Side-chain swaps in a nanobody against a CENP-V/GFA protein

The target is a CENP-V/GFA domain-containing protein from Gammaproteobacteria, or possibly one domain of it: MHKGSCLCGRVRYEYSGGIDEVSMCHCKQCQKAQGSAFVAVAPILSEGFHITEGACYLKEYRASPNKSRVFCAECGSPLCSARDDRPEVKRLRLGTLGYPRAAK

The starting nanobody, numbered sequentially like the target: EVQLVESGGGLVQPGGSLRLSCAASGFTISDYTMAWFRQAPGKEREFVAESDAFGGRVYGASVVGRFTMSRDDSKNTVYLQMNSLRAEDTAVYYCAAFDDDDDEPGETYWGQGTLVTVSS

Predicted complex (target, then binder):
């Protein structure tokens, strides 16, 4: 079970699948959306991904009509993206894994 | 012109193995997310596996631990190794290619499918 959050901690999630390998995305939309030269992402199963807190803070942006980019409206942290024609898989932003402290 | 051609389907006993191939022509798979889907009669299409251009892989919950996807960019081909096959794996298996480049997204391509039948 993997757990993660946005920067401010309002949005939290769990993922029950494996995260085996990391991809480094260098496309311009990822660069602009993250403010970075690349973005570390992993493909994950949508069916194992659940927002556990703060769903009301989620906002979606569509720079391309077929693709959504989901982020926290309060702090701006990007969380994941997905294609409309492949909703079974999301791309998780790996920088959102974990919390700053143990919250158990 | 673009084609994805699946092969390697057939009849196999429960517990057996098959290896599916998907040969691509008309484009280079190295920049694409390659995926396998399956559809059994009367069922919705089910996600099986994907391999993105940068080494990320994910498997559907029903096949994880039994199926392995690989790609050989030099042969422009992807593979699905299916082990420990069960009756519920019976389906037409499709190869798909997704151009995930957000700046200039290309078309999505689908193969014609190859039938896998698992029965005693």

Every structure and every effect on binding described here comes from computation, not from an experiment.

Binder Thr108, in CDR3, hydrogen-bonds to target Arg83 and Asp85. What's swapping threonine 108 to isoleucine likely to do to binding? Likely diminish it greatly compared with the starting design, our first reference. The mutant finds no reliable pose, perhaps because isoleucine has no hydroxyl for those charged partners.

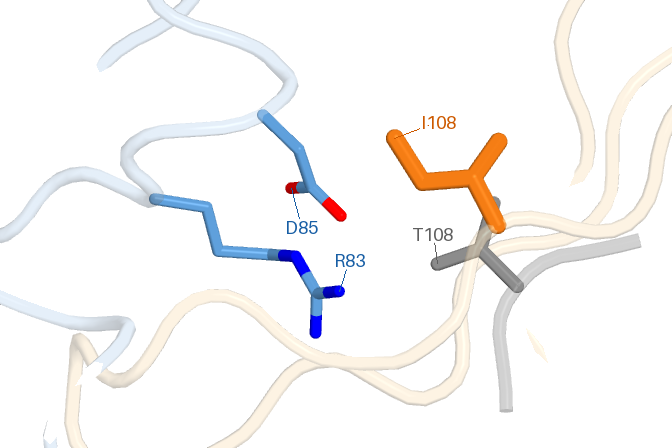
Threonine 108 to isoleucine, with the old side chain gray, the new one orange and target Arg83 and Asp85 blue. The close-ups each come from a single predicted structure, whose polar contacts are dashed; the discussion ignores those that don't recur across predictions.

Binder Phe98, also in CDR3, rests against target Arg83, Asp85 and Arg86. Should we expect phenylalanine 98 to methionine to leave binding intact, or change it? Expect a change, much for the worse. No dependable complex emerges; a flexible chain may be a poor substitute for a flat ring.

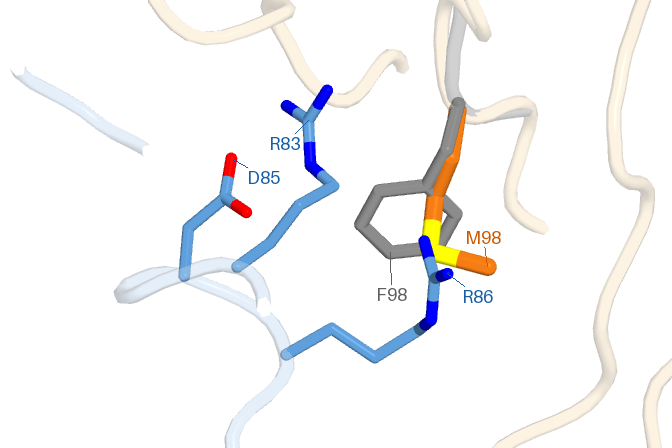
Phenylalanine 98 to methionine, with target Arg83, Asp85 and Arg86.

In CDR1, binder Thr33 hydrogen-bonds to target Arg91. Does binding get worse or better with threonine 33 to asparagine? Far worse, most likely. The mutant's placement is uncertain. Asparagine is polar too, but its shape and reach may not suit the site.

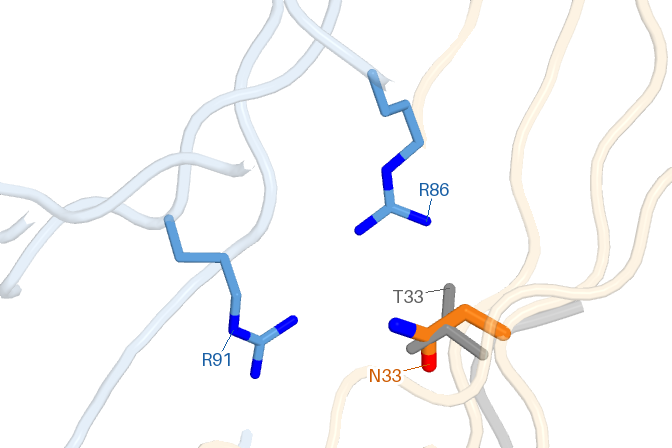
Threonine 33 to asparagine, with target Arg86 and Arg91.

Binder Phe54, in CDR2, lies against target Ser23. What's phenylalanine 54 to aspartate likely to do to binding? Likely weaken it sharply. No clear pose results, and a small charged group plausibly cannot cover the surface that the ring does.

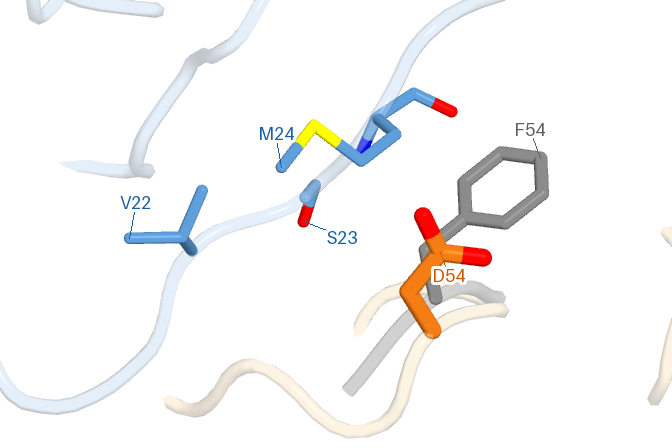
Phenylalanine 54 to aspartate, with target Val22, Ser23 and Met24.

Binder Asp100, in CDR3, forms salt bridges with target Arg83, Arg86 and Arg91. Should we expect aspartate 100 to isoleucine to change binding? Yes, the prediction is far worse. The docking becomes unreliable, probably because a hydrocarbon cannot offset the clustered positive charges.

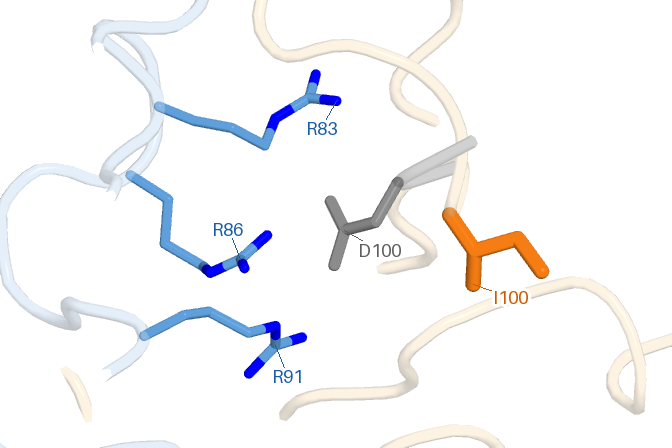
Aspartate 100 to isoleucine, with target Arg83, Arg86 and Arg91.

In CDR2, binder Arg57 makes a salt bridge with target Glu21. Is binding worse or better with arginine 57 to glycine? Much worse, most likely. The mutant has no trustworthy pose. Glycine removes the charge and may also loosen the loop.

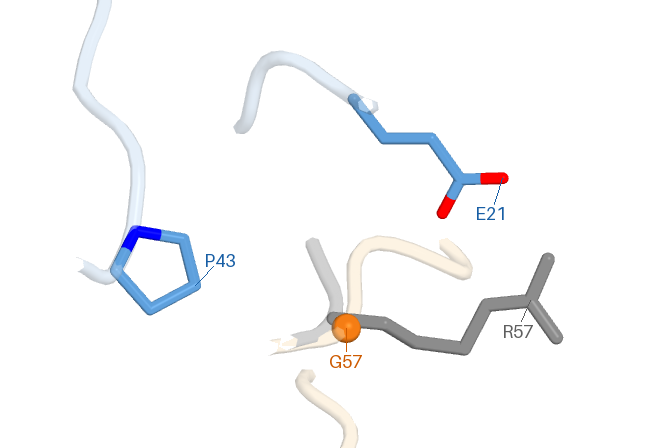
Arginine 57 to glycine, with target Glu21 and Pro43.

Next door, binder Gly56 hydrogen-bonds through its backbone to target Ser23. What's glycine 56 to alanine likely to do to binding? Likely enhance it greatly, and this mutant becomes the reference. Ala56 trades that bond for packing against target Glu21, Val22 and Pro43, while binder Arg57 adds packing and a backbone hydrogen bond to Glu21. The methyl group seems to fill a small gap and settle the loop.

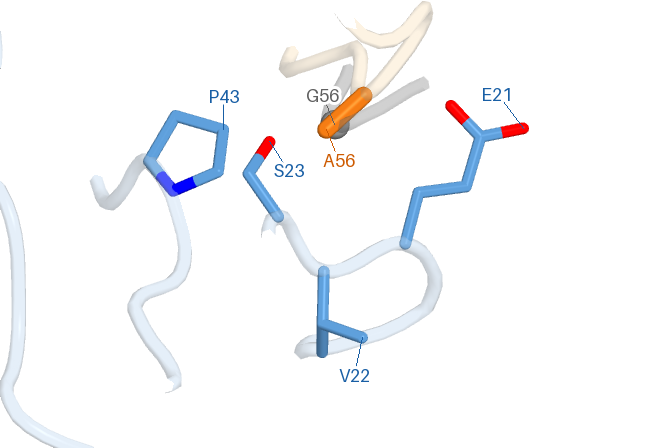
Glycine 56 to alanine, with target Glu21, Val22, Ser23 and Pro43.

Binder Arg57 now holds target Glu21 by salt bridge, packing and backbone hydrogen bond. Should we expect arginine 57 to valine to leave binding intact? No, predicted binding falls steeply. No convincing complex forms, and valine presumably lacks the reach and charge to pair with the glutamate.

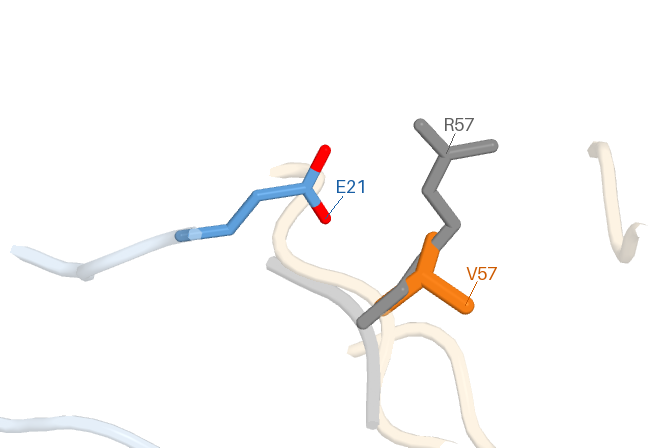
Arginine 57 to valine, with target Glu21.

Binder Glu50, in CDR2, forms salt bridges with target Arg86 and Arg91 and touches Val89. Does binding get worse or better with glutamate 50 to methionine? Far worse, most likely. The nanobody cannot be placed with confidence. Methionine is of similar size, which suggests that the charge matters.

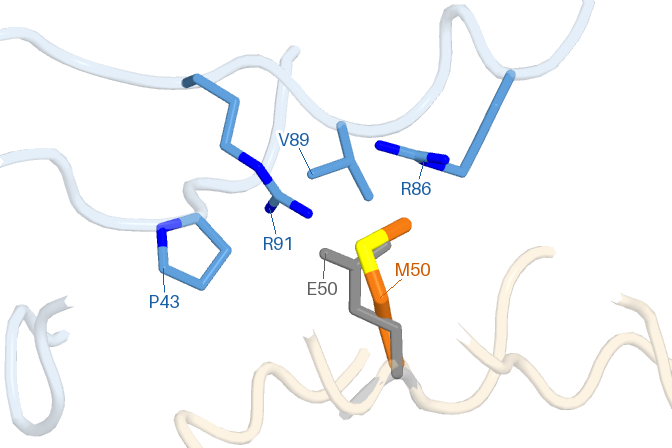
Glutamate 50 to methionine, with target Pro43, Arg86, Val89 and Arg91.

In CDR3, binder Asp102 has salt bridges to target Lys67 and Arg69, backbone hydrogen bonds to Gln29 and Ser64, and packing against Gln29 and Lys67. What's aspartate 102 to isoleucine likely to do to binding? Likely next to nothing, so the reference stays. Ile102 only grazes target Cys30, Lys67 and Arg93. Binder Phe54 gains contact with target Cys25, and binder Thr33 loses its bond to target Arg91. The contacts do not explain why so much loss is tolerated.

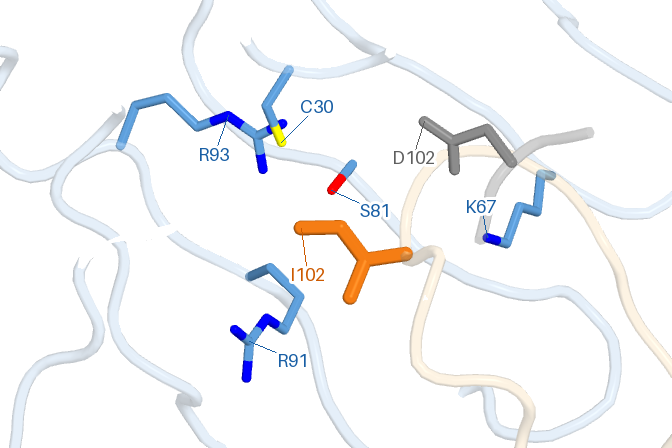
Aspartate 102 to isoleucine, with target Cys30, Lys67 and Arg93.

Binder Phe54 still leans on target Ser23 in the reference. Should we expect phenylalanine 54 to tyrosine to leave binding intact, or change it? Expect a change for the better; Tyr54 joins Ala56 in the reference. The ring lies along target Ser23, Met24 and Cys25, and the residue hydrogen-bonds to the backbone of His26. Unlike aspartate, tyrosine adds polarity while keeping the ring, which may be why it fits.

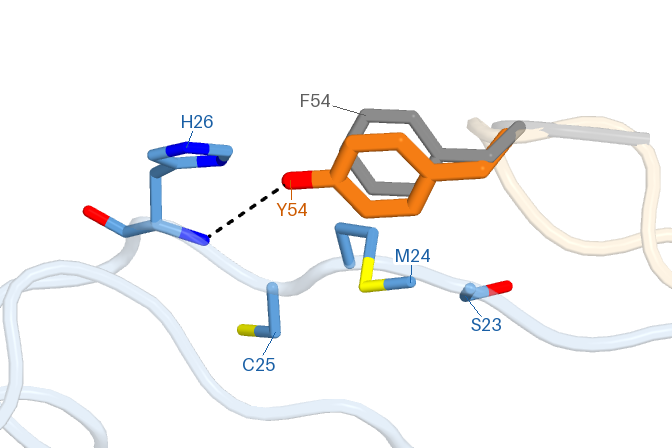
Phenylalanine 54 to tyrosine, with target Ser23, Met24, Cys25 and His26.

Binder Arg57 keeps the same contacts with target Glu21. Is binding worse or better with arginine 57 to tyrosine? Much worse, most likely. The pose is again doubtful, suggesting that bulk and a hydroxyl cannot replace the positive charge.

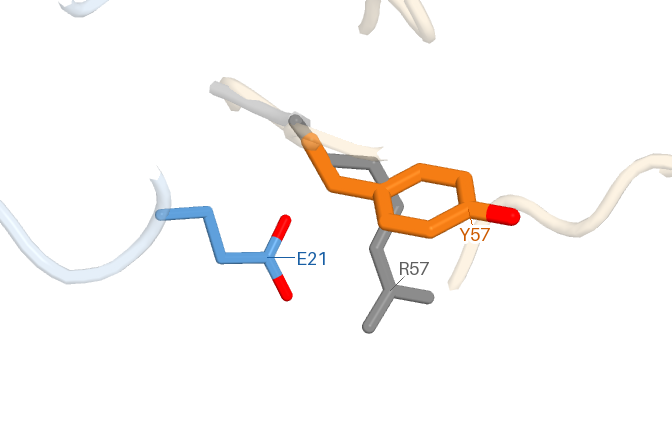
Arginine 57 to tyrosine, with target Glu21.

Binder Asp52, in CDR2, hydrogen-bonds to target Ser23 and sits against Arg91 in a salt bridge. What's aspartate 52 to asparagine likely to do to binding? Likely diminish it greatly. Asn52 keeps the bond to Ser23 but loses Arg91. Since the shape hardly changes, the missing charge is the probable cause.

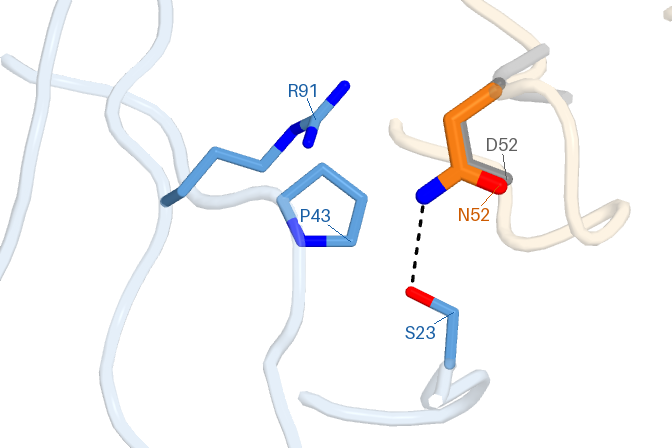
Aspartate 52 to asparagine, with target Ser23, Pro43 and Arg91.

In CDR3, the backbone of binder Asp99 hydrogen-bonds to target Arg83. Should we expect aspartate 99 to proline to change binding? Yes, predicted binding improves, and Pro99 enters the reference. It only brushes Arg83, binder Phe98 loses contact with that residue, and binder Asp100 loses its salt bridges to target Arg83 and Arg86. These losses do not explain the gain, though proline may stiffen the loop in a useful shape.

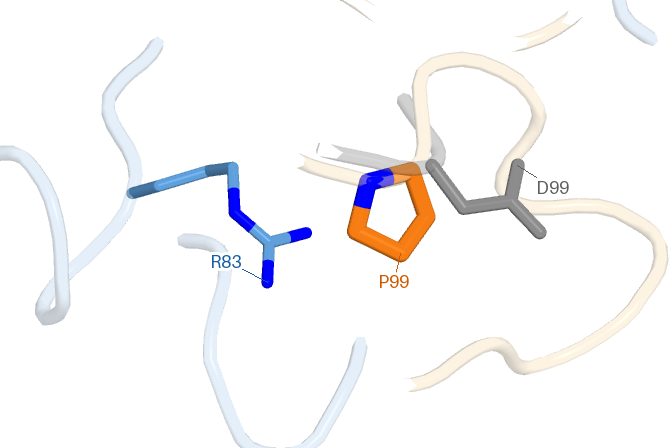
Aspartate 99 to proline, with target Arg83.

Binder Phe98 now rests on target Asp85 and Arg86. Does binding get worse or better with phenylalanine 98 to isoleucine? Far worse, most likely. Ile98 makes only glancing contact with target His26. Binder Asp52 loses its salt bridge to target Arg91, binder Tyr54 its bond to target His26, and binder Asp102 its packing against target Gln29. Together with the methionine mutant, this suggests that the ring helps seat the whole nanobody.

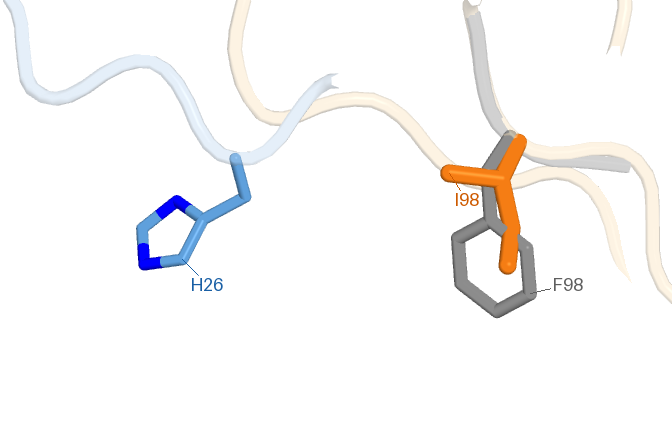
Phenylalanine 98 to isoleucine, with target His26.

Binder Arg57 remains paired with target Glu21. What's arginine 57 to serine likely to do to binding? Likely weaken it sharply. Ser57 hydrogen-bonds to Glu21 through both backbone and side chain, but the salt bridge and packing disappear, and binder Tyr54 loses target Met24 and His26. Hydrogen bonds apparently cannot stand in for a long, positive side chain.

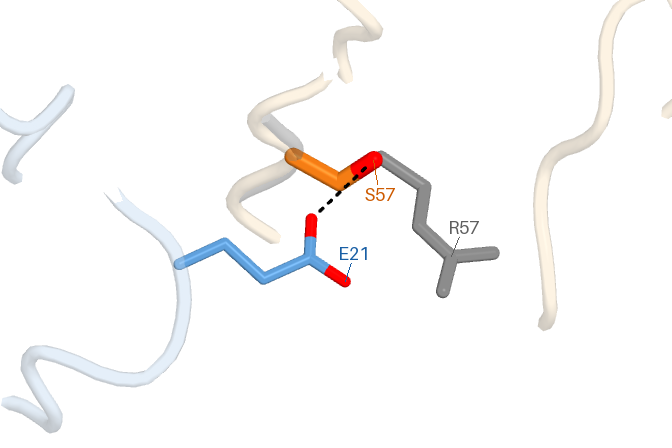
Arginine 57 to serine, with target Glu21.

Binder Tyr59, in CDR2, only just reaches target Leu45. Should we expect tyrosine 59 to arginine to leave binding intact? No, expect it to become far worse, with no reliable pose. So light a contact does not account for this. The ring may support the binder's own structure, or extra positive charge may be unwelcome.

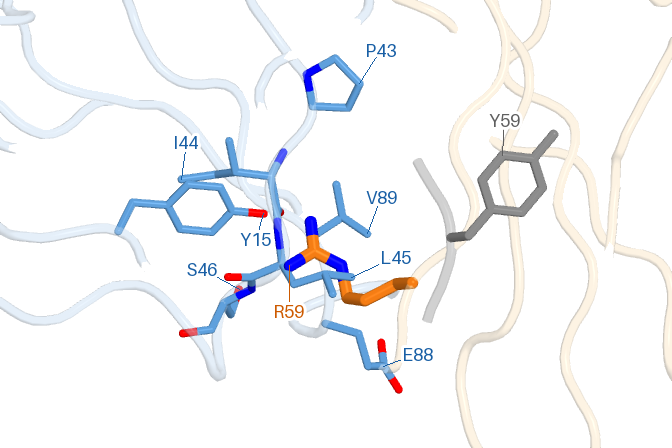
Tyrosine 59 to arginine, with target Pro43, Ile44, Leu45, Glu88 and Val89.

The best design carries Tyr54, Ala56 and Pro99 and is predicted to bind far better than the start: EVQLVESGGGLVQPGGSLRLSCAASGFTISDYTMAWFRQAPGKEREFVAESDAYGARVYGASVVGRFTMSRDDSKNTVYLQMNSLRAEDTAVYYCAAFPDDDDEPGETYWGQGTLVTVSS

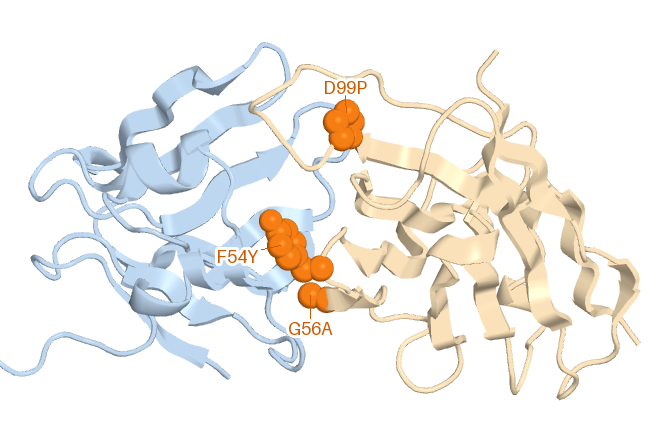
The final complex, with the target pale blue, the binder pale orange and the swapped side chains at 54, 56 and 99 as orange spheres.

The predictions favor a binder that matches this target's charges and packs closely through CDR2. They call for acids at binder positions 50 and 52, facing target Arg86 and Arg91, and arginine at 57, facing target Glu21. Alanine suits position 56, beside target Val22 and Pro43, and tyrosine suits 54, along target Ser23 to His26. In CDR3 they favor phenylalanine at 98 against target Asp85 and Arg86, proline at 99, and threonine at 108 for hydrogen bonds to target Arg83 and Asp85. Binder Phe47 and Val58 cover target Leu45 and Val89, though no swap tests them.

The predictions argue against neutralizing binder Glu50, Asp52 or Arg57, removing the rings at 54, 59 or 98, or putting asparagine at 33. Isoleucine is disfavored at 108 and at 100, the latter tested only before Pro99 alters its contacts. Binder position 102 tolerates isoleucine despite losing its salt bridges, so a contact in a model does not by itself show that a side chain is needed.